The target was the molybdopterin synthase sulfur carrier subunit from Pseudidiomarina, a small protein that delivers sulfur during molybdenum cofactor synthesis. Its site combined a largely hydrophobic strand surface with neighbouring loops and the C-terminal tail. The binder was an antibody Fv, with its heavy chain (HC) and light chain (LC) each numbered sequentially. All structures and binding changes here were computed, and none was observed in an experiment.

Target sequence: MVKVKFFAALRERLNCAELTLDCGPNETLATLRARLVDLHPSWQTELHDKDVLCAKNFSFCGWQDRVSAGDELAFFPPVTGG

Starting binder: VH: EVQLVQSGAELKKPGESLKISCKASGYSFTSYFIVWVRQMPGEGLEWMGSIFPYNGLIRYSLSFEGRVTFSVDKSTTTAYLQWSSLKVSDSAIYYCARLLVDEDGHFYLDPWGQGTLVTVSS VL: DIVMTQSPSSLSASVGDRVTITCRASQSIDTSLNWYQQKPGKAPKVLIYAADNLESGIPSRFSGSGSGSHFTLTISSLQPEDFATYYCQESGSYDHSTFGQGTKVEIK

Computed backbone of the complex, before any changes:
Amino acid sequence: MVKVKFFAALRERLNCAELTLDCGPNETLATLRARLVDLHPSWQTELHDKDVLCAKNFSFCGWQDRVSAGDELAFFPPVTGG
Amino acid sequence: EVQLVQSGAELKKPGESLKISCKASGYSFTSYFIVWVRQMPGEGLEWMGSIFPYNGLIRYSLSFEGRVTFSVDKSTTTAYLQWSSLKVSDSAIYYCARLLVDEDGHFYLDPWGQGTLVTVSS
Amino acid sequence: DIVMTQSPSSLSASVGDRVTITCRASQSIDTSLNWYQQKPGKAPKVLIYAADNLESGIPSRFSGSGSGSHFTLTISSLQPEDFATYYCQESGSYDHSTFGQGTKVEIK
Repeated sequence: MVKVKFFAALRERLNCAELTLDCGPNETLATLRARLVDLHPSWQTELHDKDVLCAKNFSFCGWQDRVSAGDELAFFPPVTGG
Repeated sequence: EVQLVQSGAELKKPGESLKISCKASGYSFTSYFIVWVRQMPGEGLEWMGSIFPYNGLIRYSLSFEGRVTFSVDKSTTTAYLQWSSLKVSDSAIYYCARLLVDEDGHFYLDPWGQGTLVTVSS
Repeated sequence: DIVMTQSPSSLSASVGDRVTITCRASQSIDTSLNWYQQKPGKAPKVLIYAADNLESGIPSRFSGSGSGSHFTLTISSLQPEDFATYYCQESGSYDHSTFGQGTKVEIK
């Protein structure tokens, strides 16, 4: 299981502070994001189409980084105008 | 041990260029933002902006956009702050700091570099 | 931008005194507030993050409290090494933050 948290304006726009998902054996941040949008199609704009920042276990990371069971992921809204 | 070590003091004239450095050690350089903070003589602390070494994402504070440039060299784990043309009003101490995030998404700065004094006088 | 206002701007106190410094935000920042100590000629050092979390290695005489727009830093028994300038910081994002103007704590 992987814990996923959404912070700042992203939490408000998704109306979701956190959730848990099962973790696949070859899960990455990108595949996990795709699965989240599959479960919540209305999240496409905020979570997929925008350049959100991600962290894994309190370290910032990239979309190609691996995700393992027991990890805690955090997503932050994109830089406005940036 | 986590450390940020900054380059030494600079004495410059208006119109000159300058690039100061912040060498990181003891942690994964690409996993944390580096923040630059200005402290003008006798004044408080002023957030200049941040850079994410992983992908080079930069956000300048509005007051500093167009006035300074941030960069990183991942191979030497070094962040840089530079000016193309210094002004007397750039005289200050410049700190770099590592940005941490806690489990509830709160940000704070730890550690700080020792600071680089930049003096610009005609 | 969020304006952070500290009070007092400076204070004089004796060793052993209880010292309270306040920080007010121009809008609610929940608990996204940090406290830093800066001694003359030195870099700032984090004391408290997220309003009330004491950073590792910081003496327990330092404590923080508050949420929303009103925050306090308390030093329960002032020591000689605590004479410094203290800054609060609004900590809302990775791309921008605002510091209070500072509170200088001097020996009486």

In the starting model, the binder gathered aromatic side chains around target Leu53, Phe60 and Phe76, with hydrogen bonds nearby. Each mutant was built on the current lead and compared with it, beginning with this design.

From what the model said, HC S31K likely had no effect on binding. Ser31 in CDR-H1 hydrogen-bonded to target Phe60 backbone to backbone, a bond Lys could make equally well. Lys added packing on target Ser59, while HC Tyr32 traded its hydrogen bond to that serine for packing.

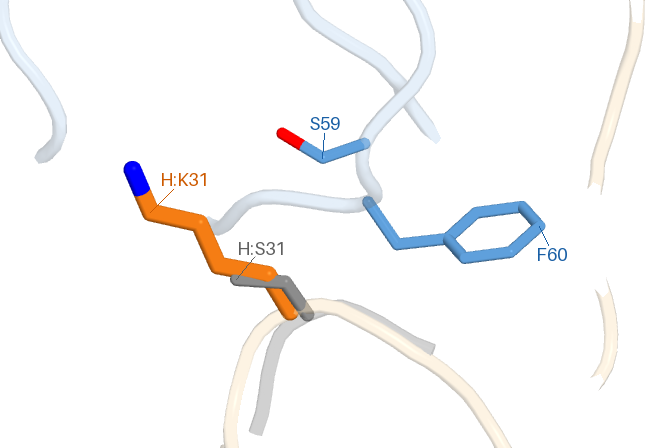
HC S31K beside target Ser59 and Phe60, with the old side chain gray, the new one orange and target residues blue. The close-ups each come from a single predicted structure, whose polar contacts are dashed; some don't hold up in repeat predictions, and the text doesn't count them.

Swapping in LC Y94F left an equally good predicted binder. Tyr94 in CDR-L3 had rested on target Leu53 and Val79 and hydrogen-bonded to the Val79 backbone. Phe lost that bond and packed on Leu53 and Pro78, suggesting that the ring mattered more than the hydroxyl.

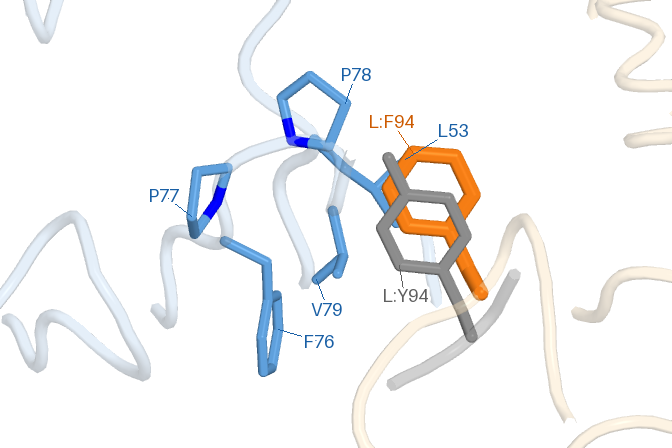
LC Y94F with target Leu53, Phe76, Pro77, Pro78 and Val79.

Binding-wise, the HC D104Q mutant was modelled as unchanged. Asp104 in CDR-H3 only grazed target Lys5 and Phe7, and Gln only grazed Phe7, so there was probably little to lose with the charge.

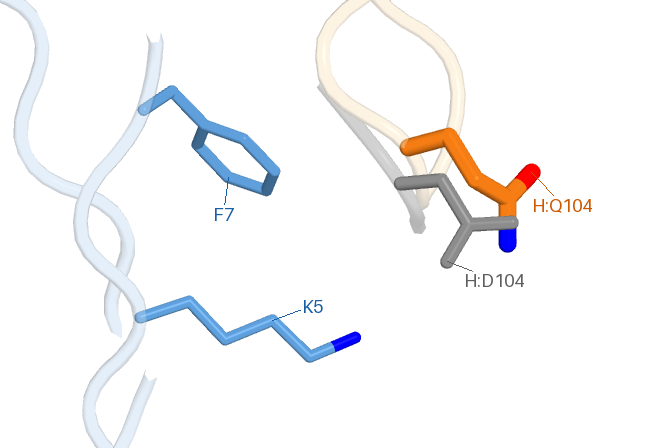
HC D104Q near target Lys5 and Phe7.

In this binder, HC F52T reduced predicted binding. Phe52 in CDR-H2 had lain against target Leu53 and Phe60. The mutant could not be placed reliably, but a small, polar Thr would plausibly cover those greasy side chains poorly.

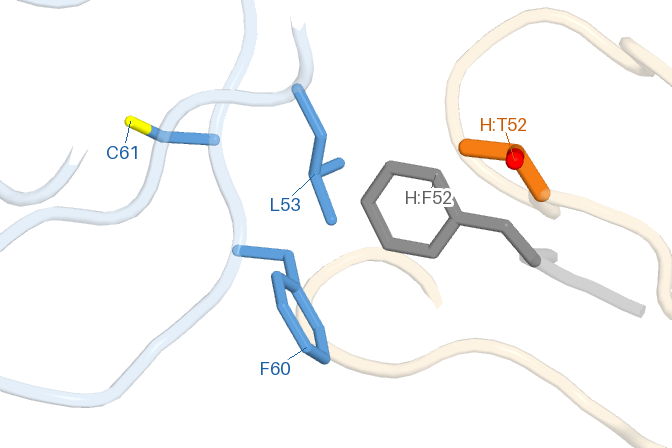
HC F52T with target Leu53, Phe60 and Cys61.

When HC E103D and LC Y94W were applied together, predicted binding stayed flat. In CDR-H3, Asp103 kept both of Glu's contacts, a backbone hydrogen bond to target Lys5 and packing on Phe58. Trp94 stayed on target Leu53, exchanged Val79 for Pro78 and bonded to the Pro77 backbone instead, while HC Phe52 picked up target Cys61. The pair seemed to rearrange contacts without net gain.

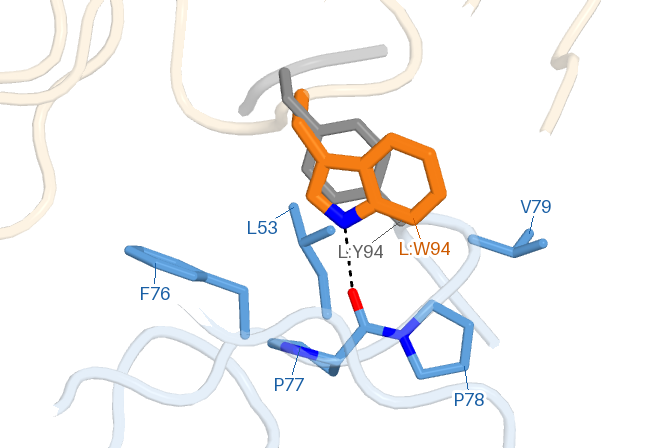
LC Y94W with target Leu53, Phe76, Pro77, Pro78 and Val79.

Given HC F52V, the model expected diminished binding and offered no dependable pose. Val is hydrophobic, so polarity alone could not explain the Thr result. Both are short and beta-branched, and may have failed to reach target Leu53 and Phe60 as Phe did.

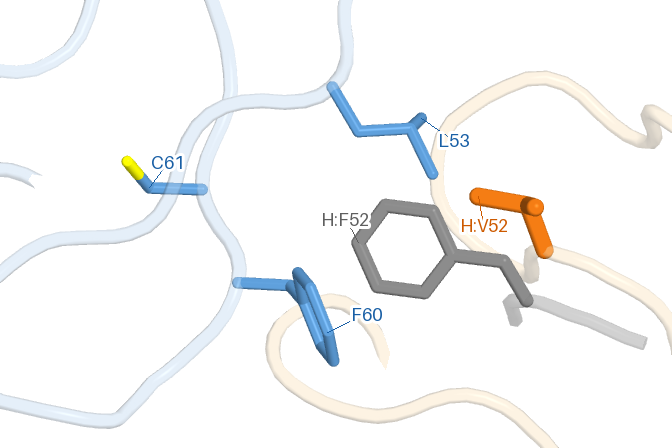
HC F52V with target Leu53, Phe60 and Cys61.

By the model's account, HC E103L likely weakened binding. Glu103 had bonded to target Lys5 through its backbone and leaned on Phe58, both of which Leu could do in principle. With no trustworthy structure, the contacts left this loss unexplained.

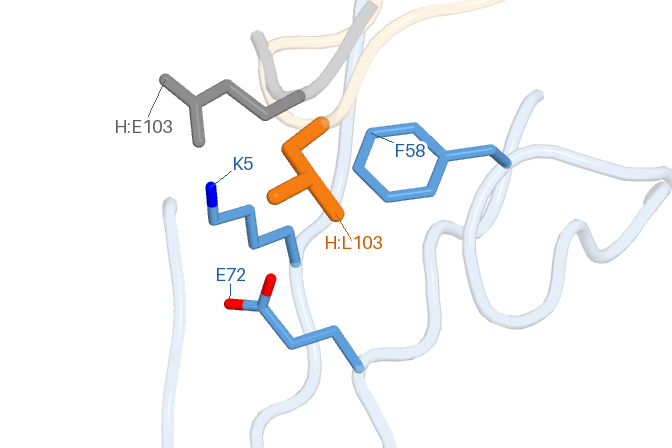
HC E103L with target Lys5, Phe58 and Glu72.

Swapping in HC F33E and LC D95G left a far weaker predicted binder, with no settled pose. Phe33 in CDR-H1 had covered target Leu53 and Phe60, and Asp95 in CDR-L3 had touched Val79. Burying a carboxylate against hydrophobic residues is costly, and Gly can loosen a loop, so either replacement could have contributed.

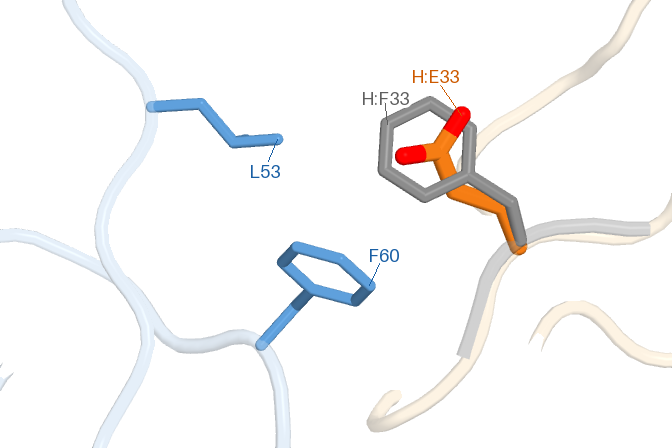
HC F33E with target Leu53 and Phe60, the mutant laid onto the earlier design's pose.

The mutant combining HC S31K and HC V101M was unchanged in computed binding. Lys31 again kept the backbone bond and touched target Ser59. Val101 in CDR-H3 had contacted target Phe58, Phe60 and Phe76, whereas Met here missed Phe60. HC Leu57 also took over from HC Phe52 on target Leu53.

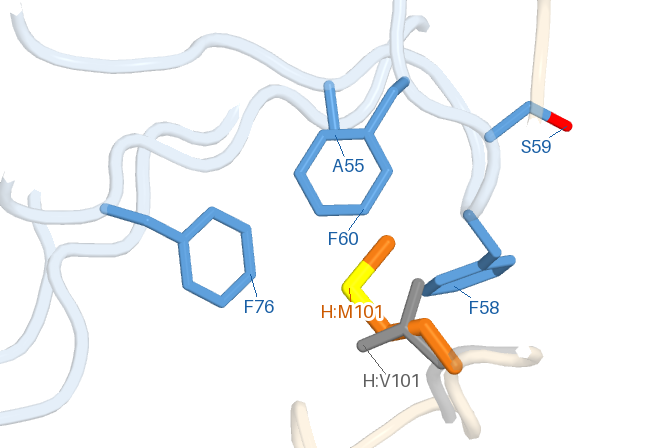
HC V101M with target Ala55, Phe58, Ser59, Phe60 and Phe76.

On its own, HC V101M boosted predicted binding and became the current lead. This time Met contacted target Phe60 as well as Phe58 and Phe76, with the same handover of Leu53 to HC Leu57. A long, flexible thioether probably fitted among those rings better than Val. Lys31, although neutral alone, had apparently masked the benefit.

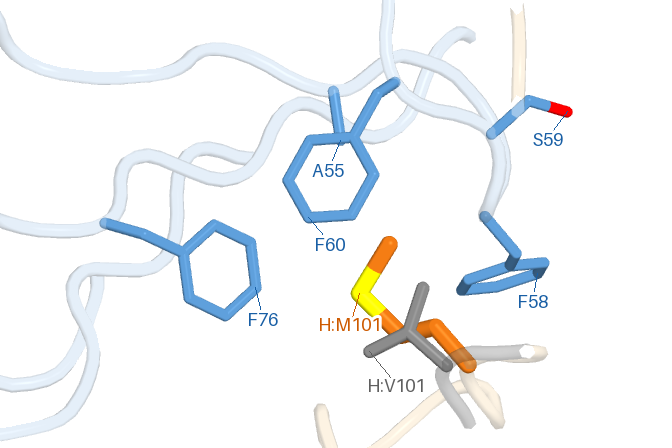
HC V101M with target Ala55, Phe58, Ser59, Phe60 and Phe76.

With HC Y32R and HC L57F applied, predicted binding went down sharply. In the current lead, Tyr32 only brushed target Phe58 and Ser59, while Leu57 in CDR-H2 sat on Leu53. A new charge or a bulkier ring might have disturbed the fit, but no reliable pose emerged and neither was tried alone.

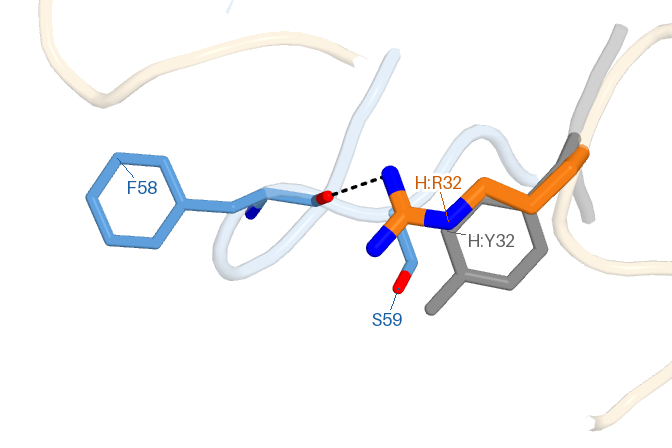
HC Y32R near target Phe58 and Ser59.

Given HC F107Y and LC S93M, the model expected greatly diminished binding and could not settle on a complex. Phe107 in CDR-H3 had nestled against target Phe60 and Phe76, while Ser93 in CDR-L3 had no consistent contact. A hydroxyl forced among those rings was a plausible cause, though Met93 could not be ruled out.

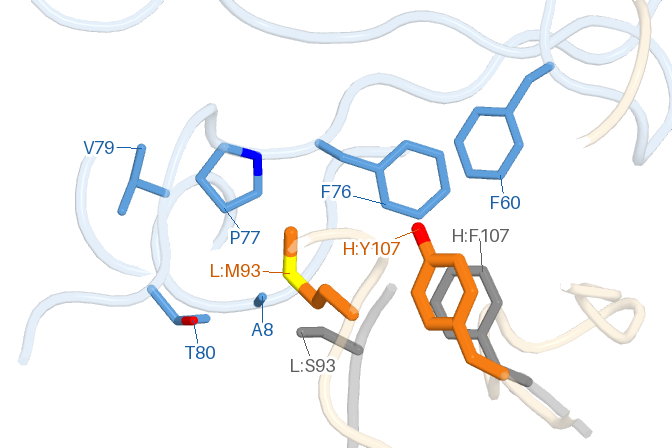
HC F107Y and LC S93M with target Ala8, Phe60, Phe76, Pro77, Val79 and Thr80.

According to the model, HC R59Y likely enhanced binding by a wide margin, and it joined Met101 in the current lead. Arg59 in CDR-H2 had only skimmed target Pro78 and Val79, whereas Tyr hydrogen-bonded to the Pro78 backbone. LC Asp95 gained a bond to the target Thr80 backbone, LC Tyr94 reached target Phe76, and HC Tyr32 packed on target Ser59. The stiffer, uncharged side chain may have helped seat the target's tail against CDR-L3.

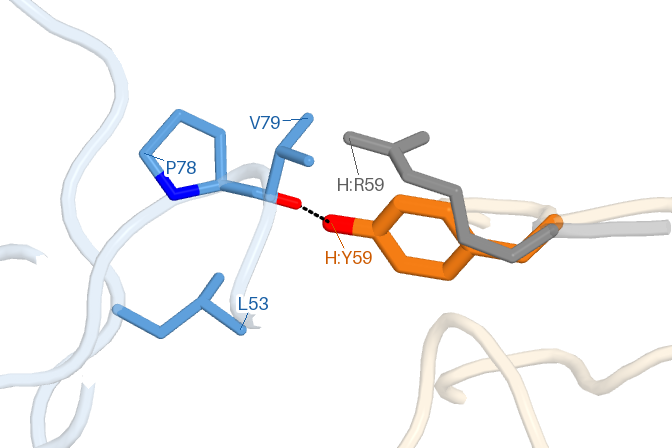
HC R59Y with target Leu53, Pro78 and Val79.

Swapping in HC E103V left predicted binding about as good as before. Val kept the packing on target Phe58 but lost the backbone bond to Lys5, so neither that bond nor the charge seemed essential in this lead. The contacts did not show why Leu had fared worse on the earlier one.

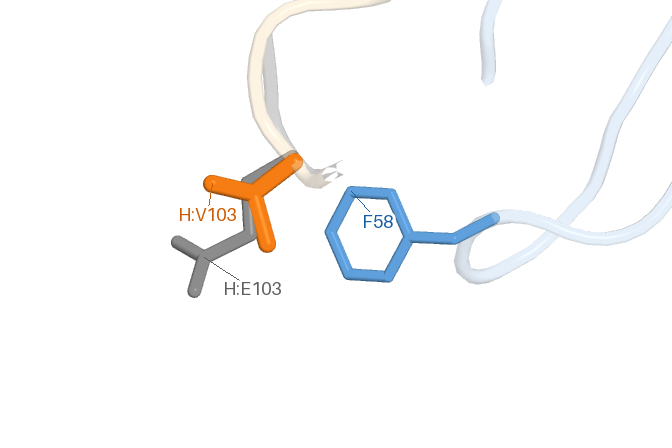
HC E103V beside target Phe58.

Binding-wise, the HC S31T mutant was predicted to be impaired. Thr preserved the backbone bond to target Phe60, and HC Tyr32 went from packing on target Ser59 to hydrogen-bonding with it. These small shifts did not clearly explain the drop, though beta-branching may have been awkward where unbranched Lys had fitted.

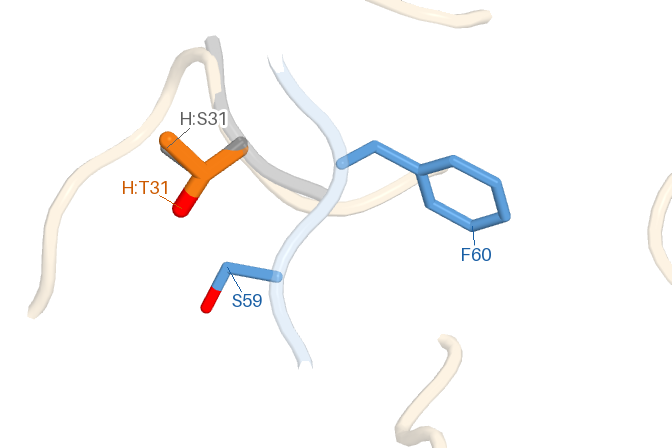
HC S31T beside target Ser59 and Phe60.

Together, HC F52L and LC S93Y boosted predicted binding, and both entered the current lead. Leu52 kept Phe's contact with target Phe60, perhaps through reach that Thr and Val lacked. Ser93 had by now come to touch target Thr80, and Tyr extended that contact to Ala8 and Phe76. HC Ser31 added a bond to the target Phe60 backbone, and HC Tyr54 reached target Cys61. The wider coverage could explain the gain, but neither replacement was isolated.

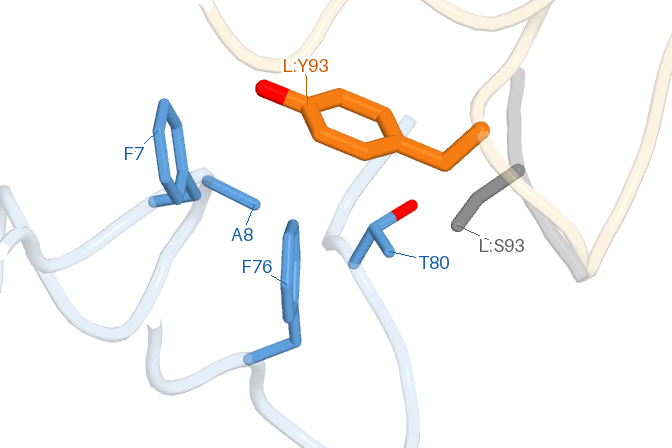
LC S93Y with target Phe7, Ala8, Phe76 and Thr80.

When HC F33R was applied, predicted binding fell steeply and no credible pose remained. The replacement removed the ring covering target Leu53 and Phe60. As with Glu earlier, a charge probably suited that hydrophobic surface badly, and here no second replacement shared the blame.

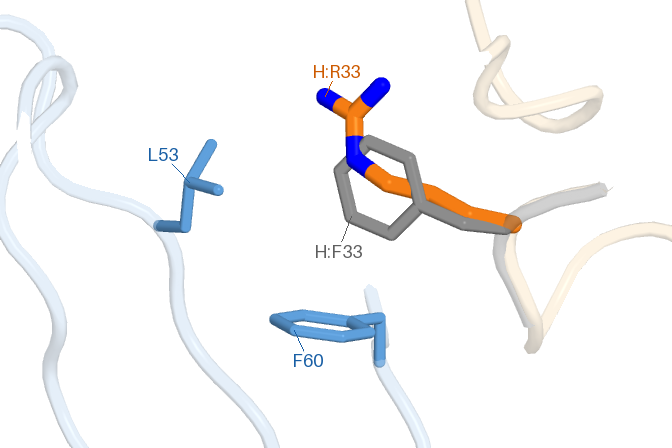
HC F33R with target Leu53 and Phe60, the mutant laid onto the earlier design's pose.

The best design overall carried HC F52L, R59Y and V101M plus LC S93Y. It was predicted to bind far better than the start, with a confidently modelled interface.

Final binder: VH: EVQLVQSGAELKKPGESLKISCKASGYSFTSYFIVWVRQMPGEGLEWMGSILPYNGLIYYSLSFEGRVTFSVDKSTTTAYLQWSSLKVSDSAIYYCARLLMDEDGHFYLDPWGQGTLVTVSS VL: DIVMTQSPSSLSASVGDRVTITCRASQSIDTSLNWYQQKPGKAPKVLIYAADNLESGIPSRFSGSGSGSHFTLTISSLQPEDFATYYCQESGYYDHSTFGQGTKVEIK

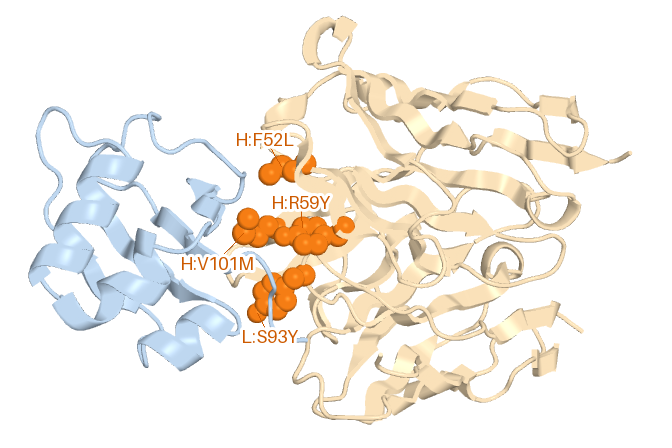
The whole final complex, with the target pale blue, the binder pale orange and side chains that differ from the start as orange spheres.

Overall, the predictions favored hydrophobic cover over target Leu53, Phe58, Phe60 and Phe76. That came from Phe at HC 33 and 107, a flexible Met at HC 101, Leu at HC 57, and Phe or Leu at HC 52. Along the target's tail they favored Tyr at HC 59, bonding to the Pro78 backbone, supported by an aromatic at LC 94 and by LC Asp95 bonding to Thr80. Tyr at LC 93 was favored in company with HC Leu52. HC 104 tolerated Gln, and HC 103 was fairly permissive.

The replacements to avoid, going by the model, were a charge at HC 33, short beta-branched residues at HC 52, Thr at HC 31, Lys at HC 31 alongside Met101, and Leu at HC 103. HC Y32R with L57F, and HC F107Y with LC S93M, were strongly disfavored as pairs, with the individual culprits unresolved.